Review of minibinder mutants against a Fusobacterium EF-hand domain-containing protein

The target was an EF-hand domain-containing protein from Fusobacterium, or possibly one domain of it. Its site was mostly helical, with hydrophobic side chains among charged and polar ones.

Target sequence: MELNRNHISLIHVAKQKLGLKEEEYRALLHQFNVNSSKDLTYAQFERLLEQFEKLGFESPYLSYKQKVRIKGLAKKVYGEDYKQALSKEIEKQAGYDIPFTRLNKEEASKMIIALEKIEEWKRKKGNL

Starting minibinder, 93 residues: SIIKKLKSPKLMRIIQFILYDISKDFPEVNNLLKELEDNGGGPLDLPVPDDDNVSPEQKKKDKEILKKVKKILKETKGDKEKRAKALEKLLNQ

Structure prediction before any mutation:
């Protein structure tokens, strides 16, 4: 998956909102052996964004509360190997396979509702 | 050591991120990661501690160390082993 304009823009927004000085930002890029965000791979973009989130950046992706809720529901509904089943449900809803941690807030809300309905159906059938 | 001179949790966390990537291939930097964690950068899986208590003068001193880290990263582009050794030499001073 290639980076697009929105990914690069998000990195610059994160730099600005975190108040990162140029030396700080350049050090983070240089860890990936690149001089510009345009040269990042998608995997490196994900790692950089995670680092920004751990520095306090509030990304457009789902909240921590939503992450915990989705994981808890998915484990209850699908069991400890829930990741494969969750990936299949994400592909159905989003049209492509992405980690659930990259759902936006709206997608995550819809996923929570879907999982809650599955949980209720299974509970009524005695499958939980 | 230079790590004990650092006071800004944010700058320590940036150095921790850099060392964490290196530690995947060169676990000898794990001692530096632990030292940065204990000195105030905190665990990598938790939010960075607030640096409200760090003076602007101390933040400036910390940034001089970060400039040296950045220089090492540029000089060791594409060579993780050389990068690990150079960062160990700097941070253990």
């Amino acid at each position: 998956m290639e980076l697009n304009r929105n990914h690069i823009s998000l990195i610059h927004v994160a730099k600005q909102k975190l108040g990162l000085k140029e030396e700080e930002y350049r050090a983070l890029l240089h860890q990936f052996n690149v001089n510009s965000s345009k040269d990042l791979t998608y995997a490196q973009f994900e790692r950089l964004l995670e680092q920004f989130e751990k520095l306090g950046f509030e990304s457009p992706y789902l909240s921590y509360k939503q992450k915990v809720r989705i994981k808890g529901l998915a484990k209850k509904v699908y069991g400890e190997d829930y990741k494969q089943a969750l990936s299949k449900e994400i592909e159905k809803q989003a049209g492509y396979d992405i980690p659930f941690t990259r759902l936006n807030k709206e997608e995550a809300s819809k996923m929570i509702i879907a999982l809650e309905k599955i949980e209720e159906w299974k509970r009524k059938k005695g499958n939980l | 050591s230079i790590i004990k001179k650092l006071k800004s949790p944010k700058l320590m966390r940036i150095i921790q991120f850099i060392l964490y990537d290196i530690s995947k291939d060169f676990p000898e930097v794990n001692n530096l990661l632990k030292e940065l964690e204990d000195n105030g950068g905190g665990p990598l899986d938790l939010p960075v501690p607030d640096d409200d208590n760090v003076s602007p003068e101390q933040k400036k001193k910390d940034k001089e160390i970060l400039k040296k880290v950045k220089k090492i990263l540029k000089e060791t582009k594409g060579d993780k082993e050389k990068r690990a050794k150079a960062l160990e030499k700097l941070l253990n001073q």

The binder's first helix lay against target Glu24, Leu28, Gln31 and residues from Arg47 to Leu55, and a binder loop met Lys54 and Leu55. Its third helix covered target residues from Glu23 to His30, and its fourth reached Asn33. All structures and outcomes described here were predicted by computation, and none was checked by experiment.

Mutant 1. Changing binder leucine 66 to valine and lysine 67 to arginine gave a predicted loss against the starting design. In the third helix, Leu66 had rested on target Glu24 and Ala27, and Lys67 on Glu23. The shorter valine may have reached less well, but the mutant could not be placed reliably, and neither mutation was tried alone.

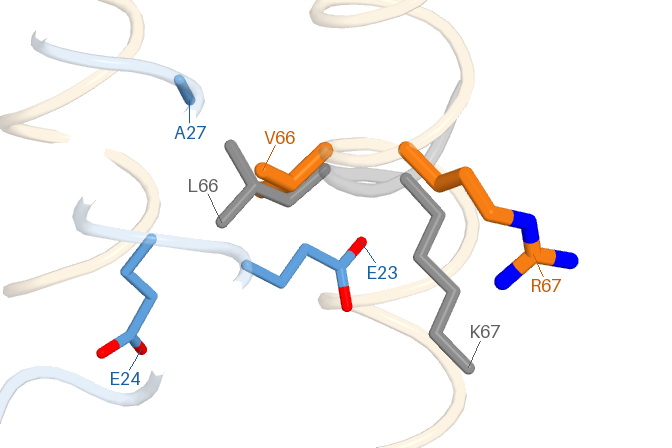
Leucine 66 to valine and lysine 67 to arginine, with old side chains gray, new ones orange, and target Glu23, Glu24 and Ala27 blue. The close-ups each come from a single predicted structure, whose polar contacts are dashed; the text follows the consensus of the predictions, so the two can differ.

Mutant 2. With phenylalanine 17 to histidine and aspartate 45 to isoleucine, the modelled interaction got weaker. Binder Phe17, in the first helix, had lain against target Gln51, Lys54 and Leu55, whereas loop residue Asp45 had no lasting contact. This made the smaller, more polar ring the likelier cause, although the new arrangement was uncertain.

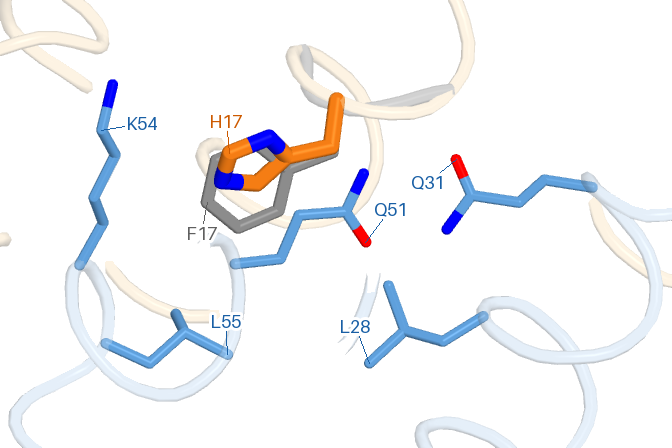
Phenylalanine 17 to histidine, overlaid on the earlier pose, near target Gln51, Lys54 and Leu55.

Mutant 3. Leucine 11 to isoleucine with leucine 46 to glutamate produced a predicted gain, and both were carried forward. In the first helix, Ile11 only grazed target Glu24, where leucine had sat closely. Loop residue Glu46 brushed target Lys54 as its predecessor had. Attraction between those opposite charges may have helped, but the contacts did not explain the gain.

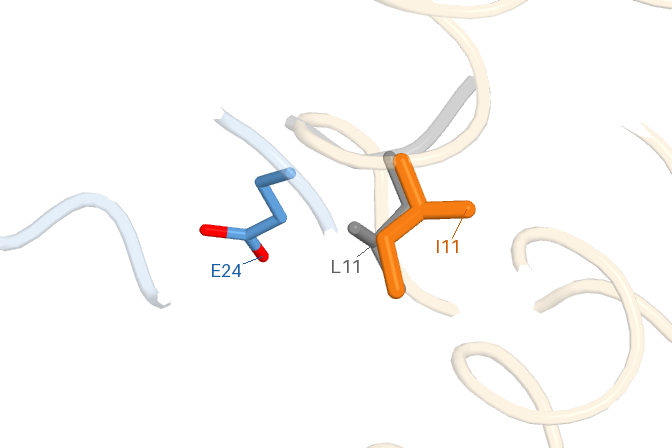
Leucine 11 to isoleucine beside target Glu24.

Mutant 4. Valine 48 to aspartate caused a large predicted loss. This loop valine had formed a backbone-to-backbone hydrogen bond with target Lys54 while its side chain covered Leu55. No dependable structure emerged, but a carboxylate would probably be costly to strip of water against a leucine, and could have unsettled the backbone pairing too.

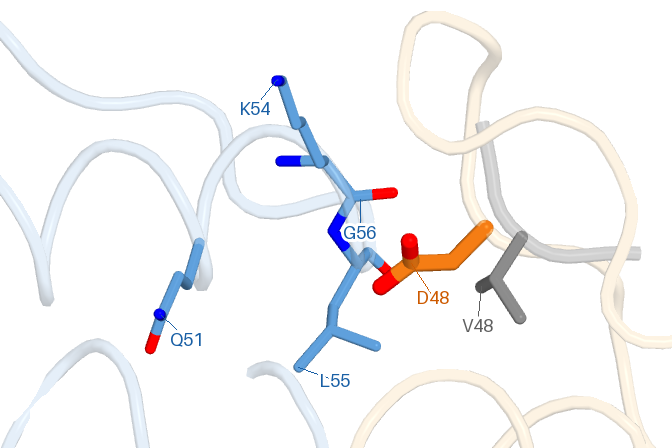
Valine 48 to aspartate, overlaid on the earlier pose, near target Lys54 and Leu55.

Mutant 5. The modelled interaction became much weaker with proline 47 to aspartate and lysine 77 to asparagine. Both sat in binder loops, Pro47 just reaching target Lys54 and Lys77 lying along Asn33. Removing proline may have loosened the loop carrying Val48, or asparagine may have been too short at position 77. The uncertain complex could not distinguish these explanations.

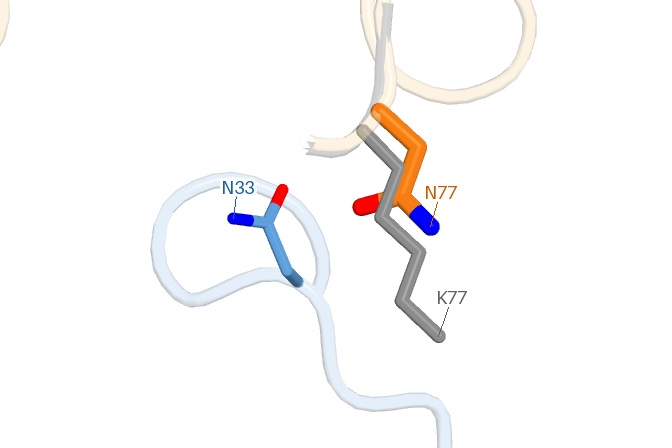
Lysine 77 to asparagine beside target Asn33.

Mutant 6. Isoleucine 14 to threonine, paired with valine 48 to alanine, led to a large predicted loss. Ile14 in the first helix had contacted target Glu24 and Leu28, and Val48 had covered Leu55. Both mutations removed hydrophobic surface facing a target leucine, a plausible cause, though their shares were unknown and the binder's placement was unresolved.

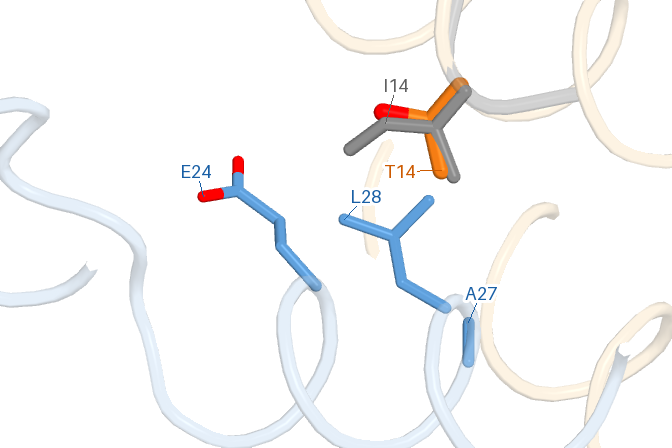
Isoleucine 14 to threonine, overlaid on the earlier pose, near target Glu24, Ala27 and Leu28.

Mutant 7. Isoleucine 18 to glutamate and leucine 44 to tyrosine greatly weakened the modelled interaction. In the best design so far, Ile18 in the first helix only skimmed target Ala27 and Gln31, as loop residue Leu44 did Lys54. Such light contacts hardly accounted for the result, and no reliable complex was obtained. Glutamate may have brought charge too near a hydrophobic patch, or tyrosine may have disturbed the loop.

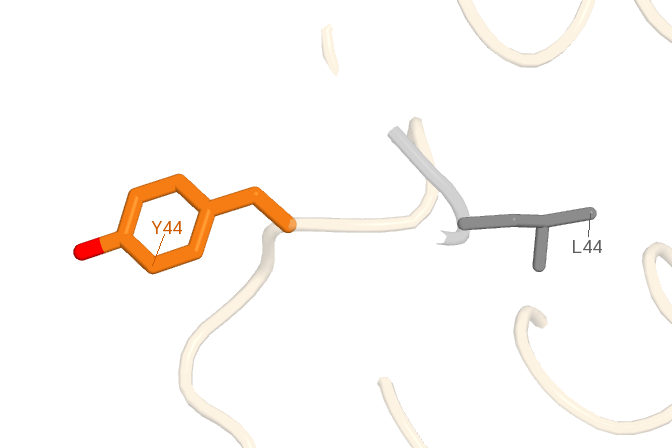
Leucine 44 to tyrosine, overlaid on the earlier pose, with no target residue near enough to draw.

Mutant 8. Lysine 63 to serine brought a large predicted gain and joined Ile11 and Glu46 in the best design so far. The third-helix lysine had pressed against target Lys21, whereas serine made no persistent contact. Elsewhere, the backbone of binder Leu44 regained a hydrogen bond to target Lys54 seen in the starting design. Relief of repulsion between the two lysines was a likely reason, suggesting that removing a contact can help.

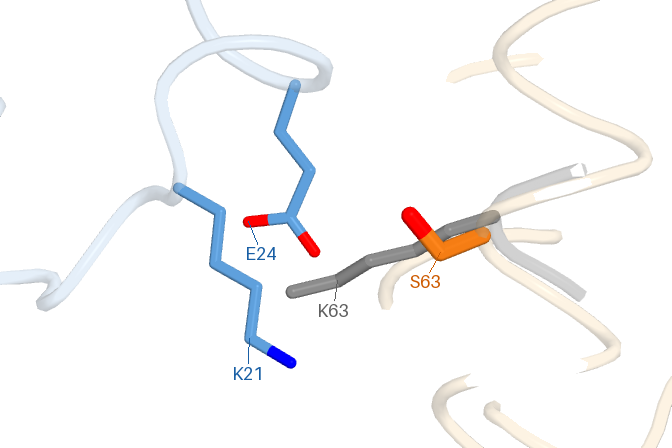
Lysine 63 to serine near target Lys21 and Glu24.

Mutant 9. Mutating arginine 83 to glycine resulted in a predicted loss. The fourth helix gave up its hydrogen bond to target Asn33, although the backbone of binder Lys77 formed one instead. Binder Leu44 and Val48 also lost their backbone bonds to target Lys54, and Leu73 left Ala27. The arginine may therefore have helped seat the whole binder, or glycine may have destabilized its helix.

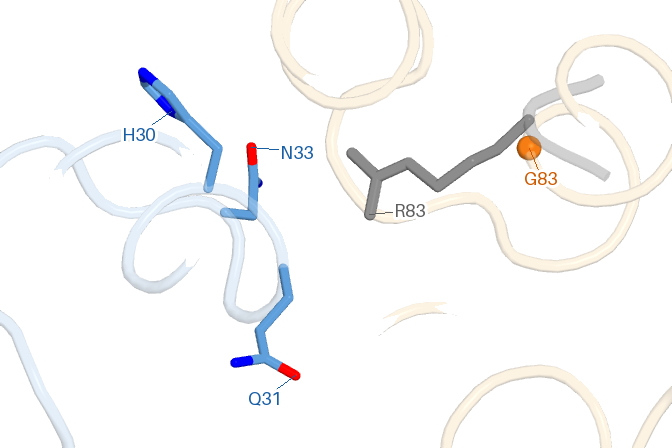
Arginine 83 to glycine near target His30, Gln31 and Asn33.

Mutant 10. Isoleucine 11 to tyrosine plus isoleucine 18 to leucine made the modelled interaction weaker. Tyr11 added a hydrogen bond to target Glu24, and Leu18 settled against Ala27, Leu28 and Gln31. Binder Ile14 and Phe17 also picked up target Leu55 and Leu28, respectively. These richer contacts left the loss unexplained.

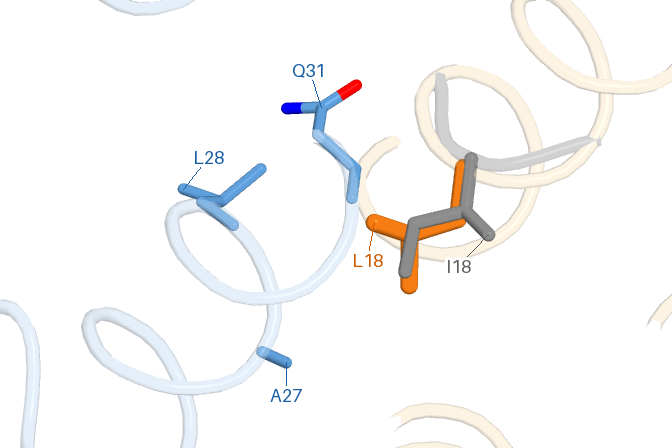
Isoleucine 18 to leucine near target Ala27, Leu28 and Gln31.

Mutant 11. Phenylalanine 17 to histidine, this time with glycine 78 to leucine, gave a large predicted loss. The phenyl ring against target Gln51, Lys54 and Leu55 was again replaced, and again the binder had no trustworthy placement. Gly78 had only brushed target Asn33, but its loop may have needed glycine's flexibility. Both histidine mutants implicated Phe17 without isolating it.

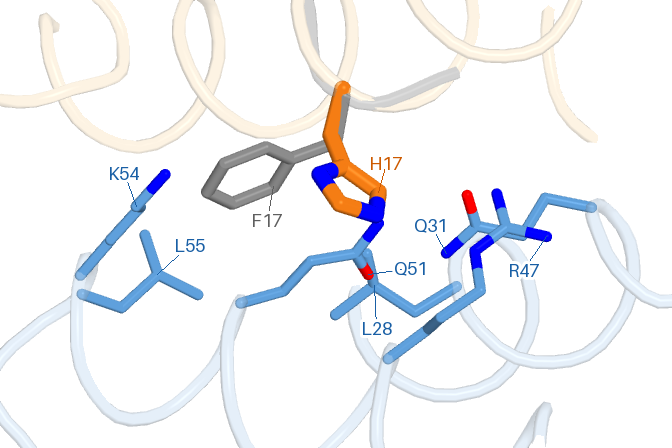
Phenylalanine 17 to histidine, overlaid on the earlier pose, near target Leu28, Gln51, Lys54 and Leu55.

Mutant 12. The modelled interaction got stronger with aspartate 21 to glutamine and lysine 70 to aspartate, and both were kept. In the first helix, a salt bridge to target Arg47 gave way to Gln21 lying against Phe32. In the third, Asp70 lost lysine's salt bridge to target Glu23 and its contact with Arg26, but stayed against Ala27 and His30 and hydrogen-bonded to the latter. Exposed salt bridges often contribute little, so either new contact might have outweighed them.

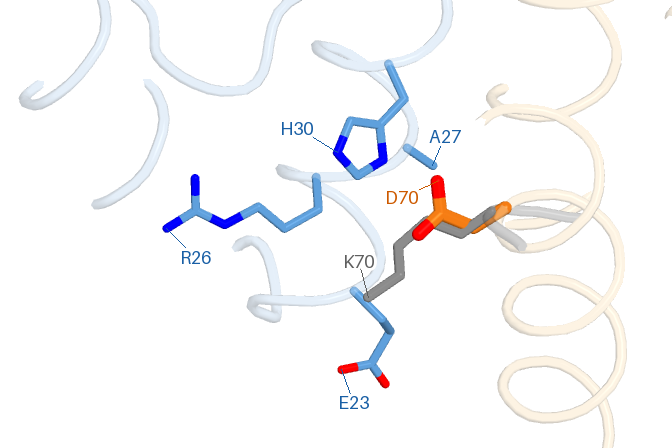
Lysine 70 to aspartate near target Glu23, Arg26, Ala27 and His30.

Mutant 13. Leucine 66 to lysine and aspartate 70 to tyrosine together caused a large predicted loss. Binder Leu66 had spanned target Glu23, Glu24 and Ala27, beside the bond from Asp70 to His30. The new geometry was too uncertain to read, but lysine may have been a poor substitute for a hydrophobic side chain, or tyrosine may have crowded the helices.

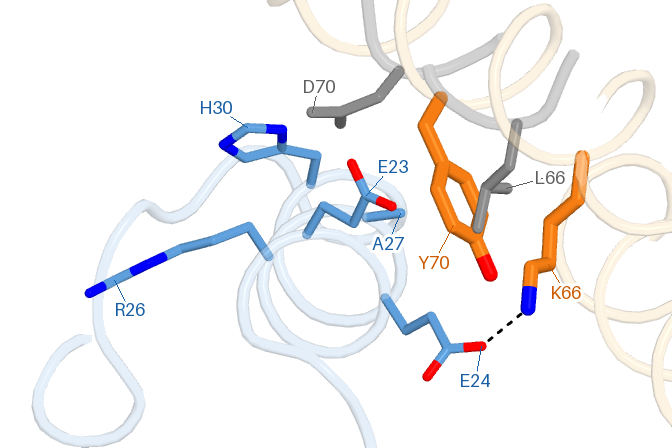
Leucine 66 to lysine and aspartate 70 to tyrosine near target Glu23, Glu24, Ala27 and His30.

Mutant 14. Arginine 13 to glycine left the modelled interaction essentially unchanged and was not adopted. This first-helix position lost its contact with target Leu55, and binder Lys67 parted from Glu23. Meanwhile, target Lys54 gained a backbone hydrogen bond from binder Leu44 and contact with Val48, which may have compensated.

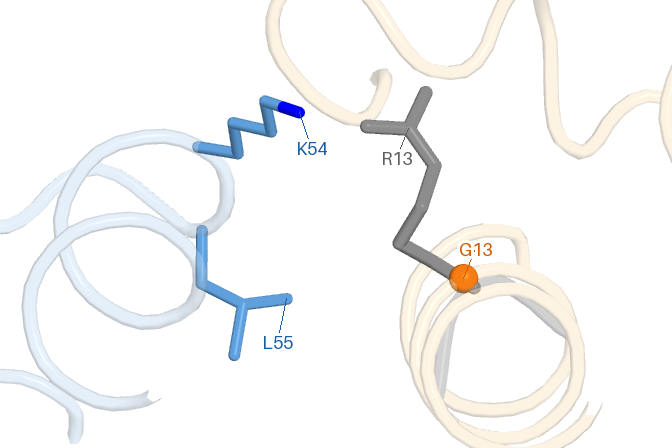
Arginine 13 to glycine near target Lys54 and Leu55.

Mutant 15. Glutamate 46 to aspartate with leucine 73 to phenylalanine yielded a predicted loss. Position 46 still only grazed target Lys54, while Phe73 in the third helix kept His30 but lost Ala27. First-helix contacts also shifted: Phe17 traded target Lys54 and Leu55 for Leu28, and Lys10 replaced Arg13 against Leu55. The bulkier ring may have tilted the binder.

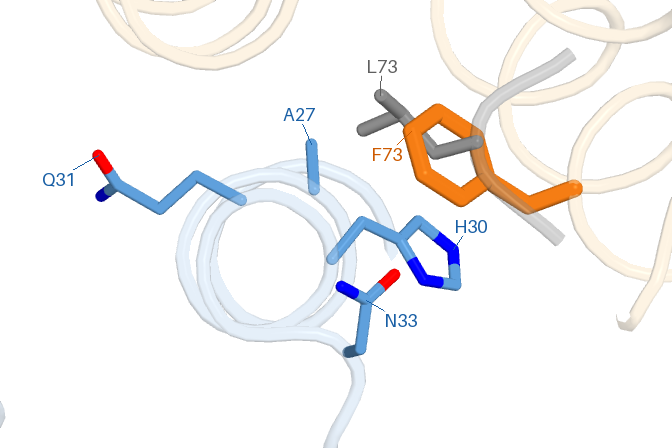
Leucine 73 to phenylalanine near target Ala27 and His30.

Mutant 16. After arginine 13 to histidine and arginine 83 to isoleucine, the modelled interaction was weaker. Their respective contacts with target Leu55 and Asn33 disappeared, and binder Lys77 exchanged its packing against Asn33 for a backbone hydrogen bond. Since glycine had been tolerated at position 13 but not at 83, losing Arg83 was the likelier cause.

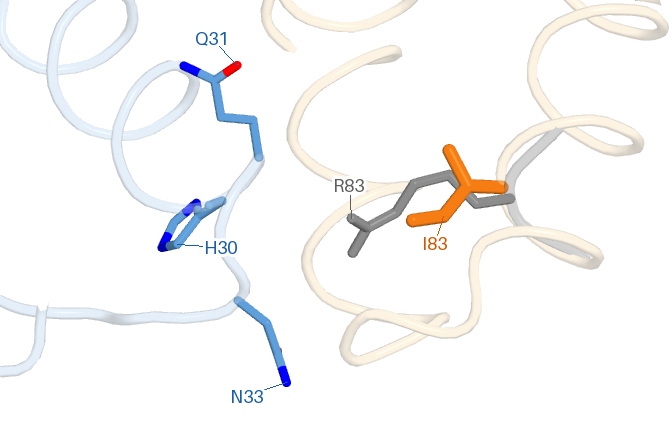
Arginine 83 to isoleucine near target His30, Gln31 and Asn33.

The best design overall was mutant 12, carrying Ile11, Gln21, Glu46, Ser63 and Asp70. It showed a large predicted gain over the start, with a confidently modelled interface.

Final sequence: SIIKKLKSPKIMRIIQFILYQISKDFPEVNNLLKELEDNGGGPLDEPVPDDDNVSPEQKKKDSEILKKVDKILKETKGDKEKRAKALEKLLNQ

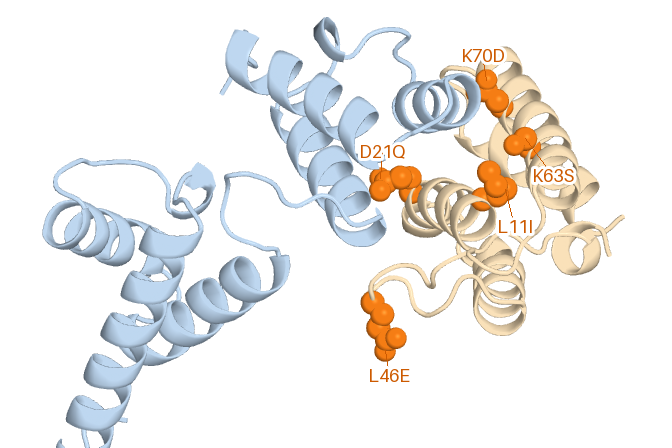
The final complex, with the target pale blue, the binder pale orange and side chains differing from the start as orange spheres.

Against this target, the predictions favored hydrophobic cover for Ala27, Leu28 and Leu55, supplied by binder Ile14, Phe17, Val48, Leu66 and Leu73. Of these, only Val48, whose backbone also paired with target Lys54, was mutated alone. Around that core, they favored Arg83 bonding to target Asn33, a small neutral serine at position 63 near target Lys21, and Gln21 and Asp70 together, facing target Phe32 and His30. Binder Ile11 and Glu46 were likewise supported only as a pair, while Arg13 appeared dispensable.

The predictions argued most directly against aspartate at binder position 48, lysine at 63 and glycine at 83. Paired mutations also cautioned against polar replacements at 14, 17, 18 and 66, and aromatic bulk at 70 and 73. Neither extra contacts nor preserved salt bridges guaranteed stronger predicted binding.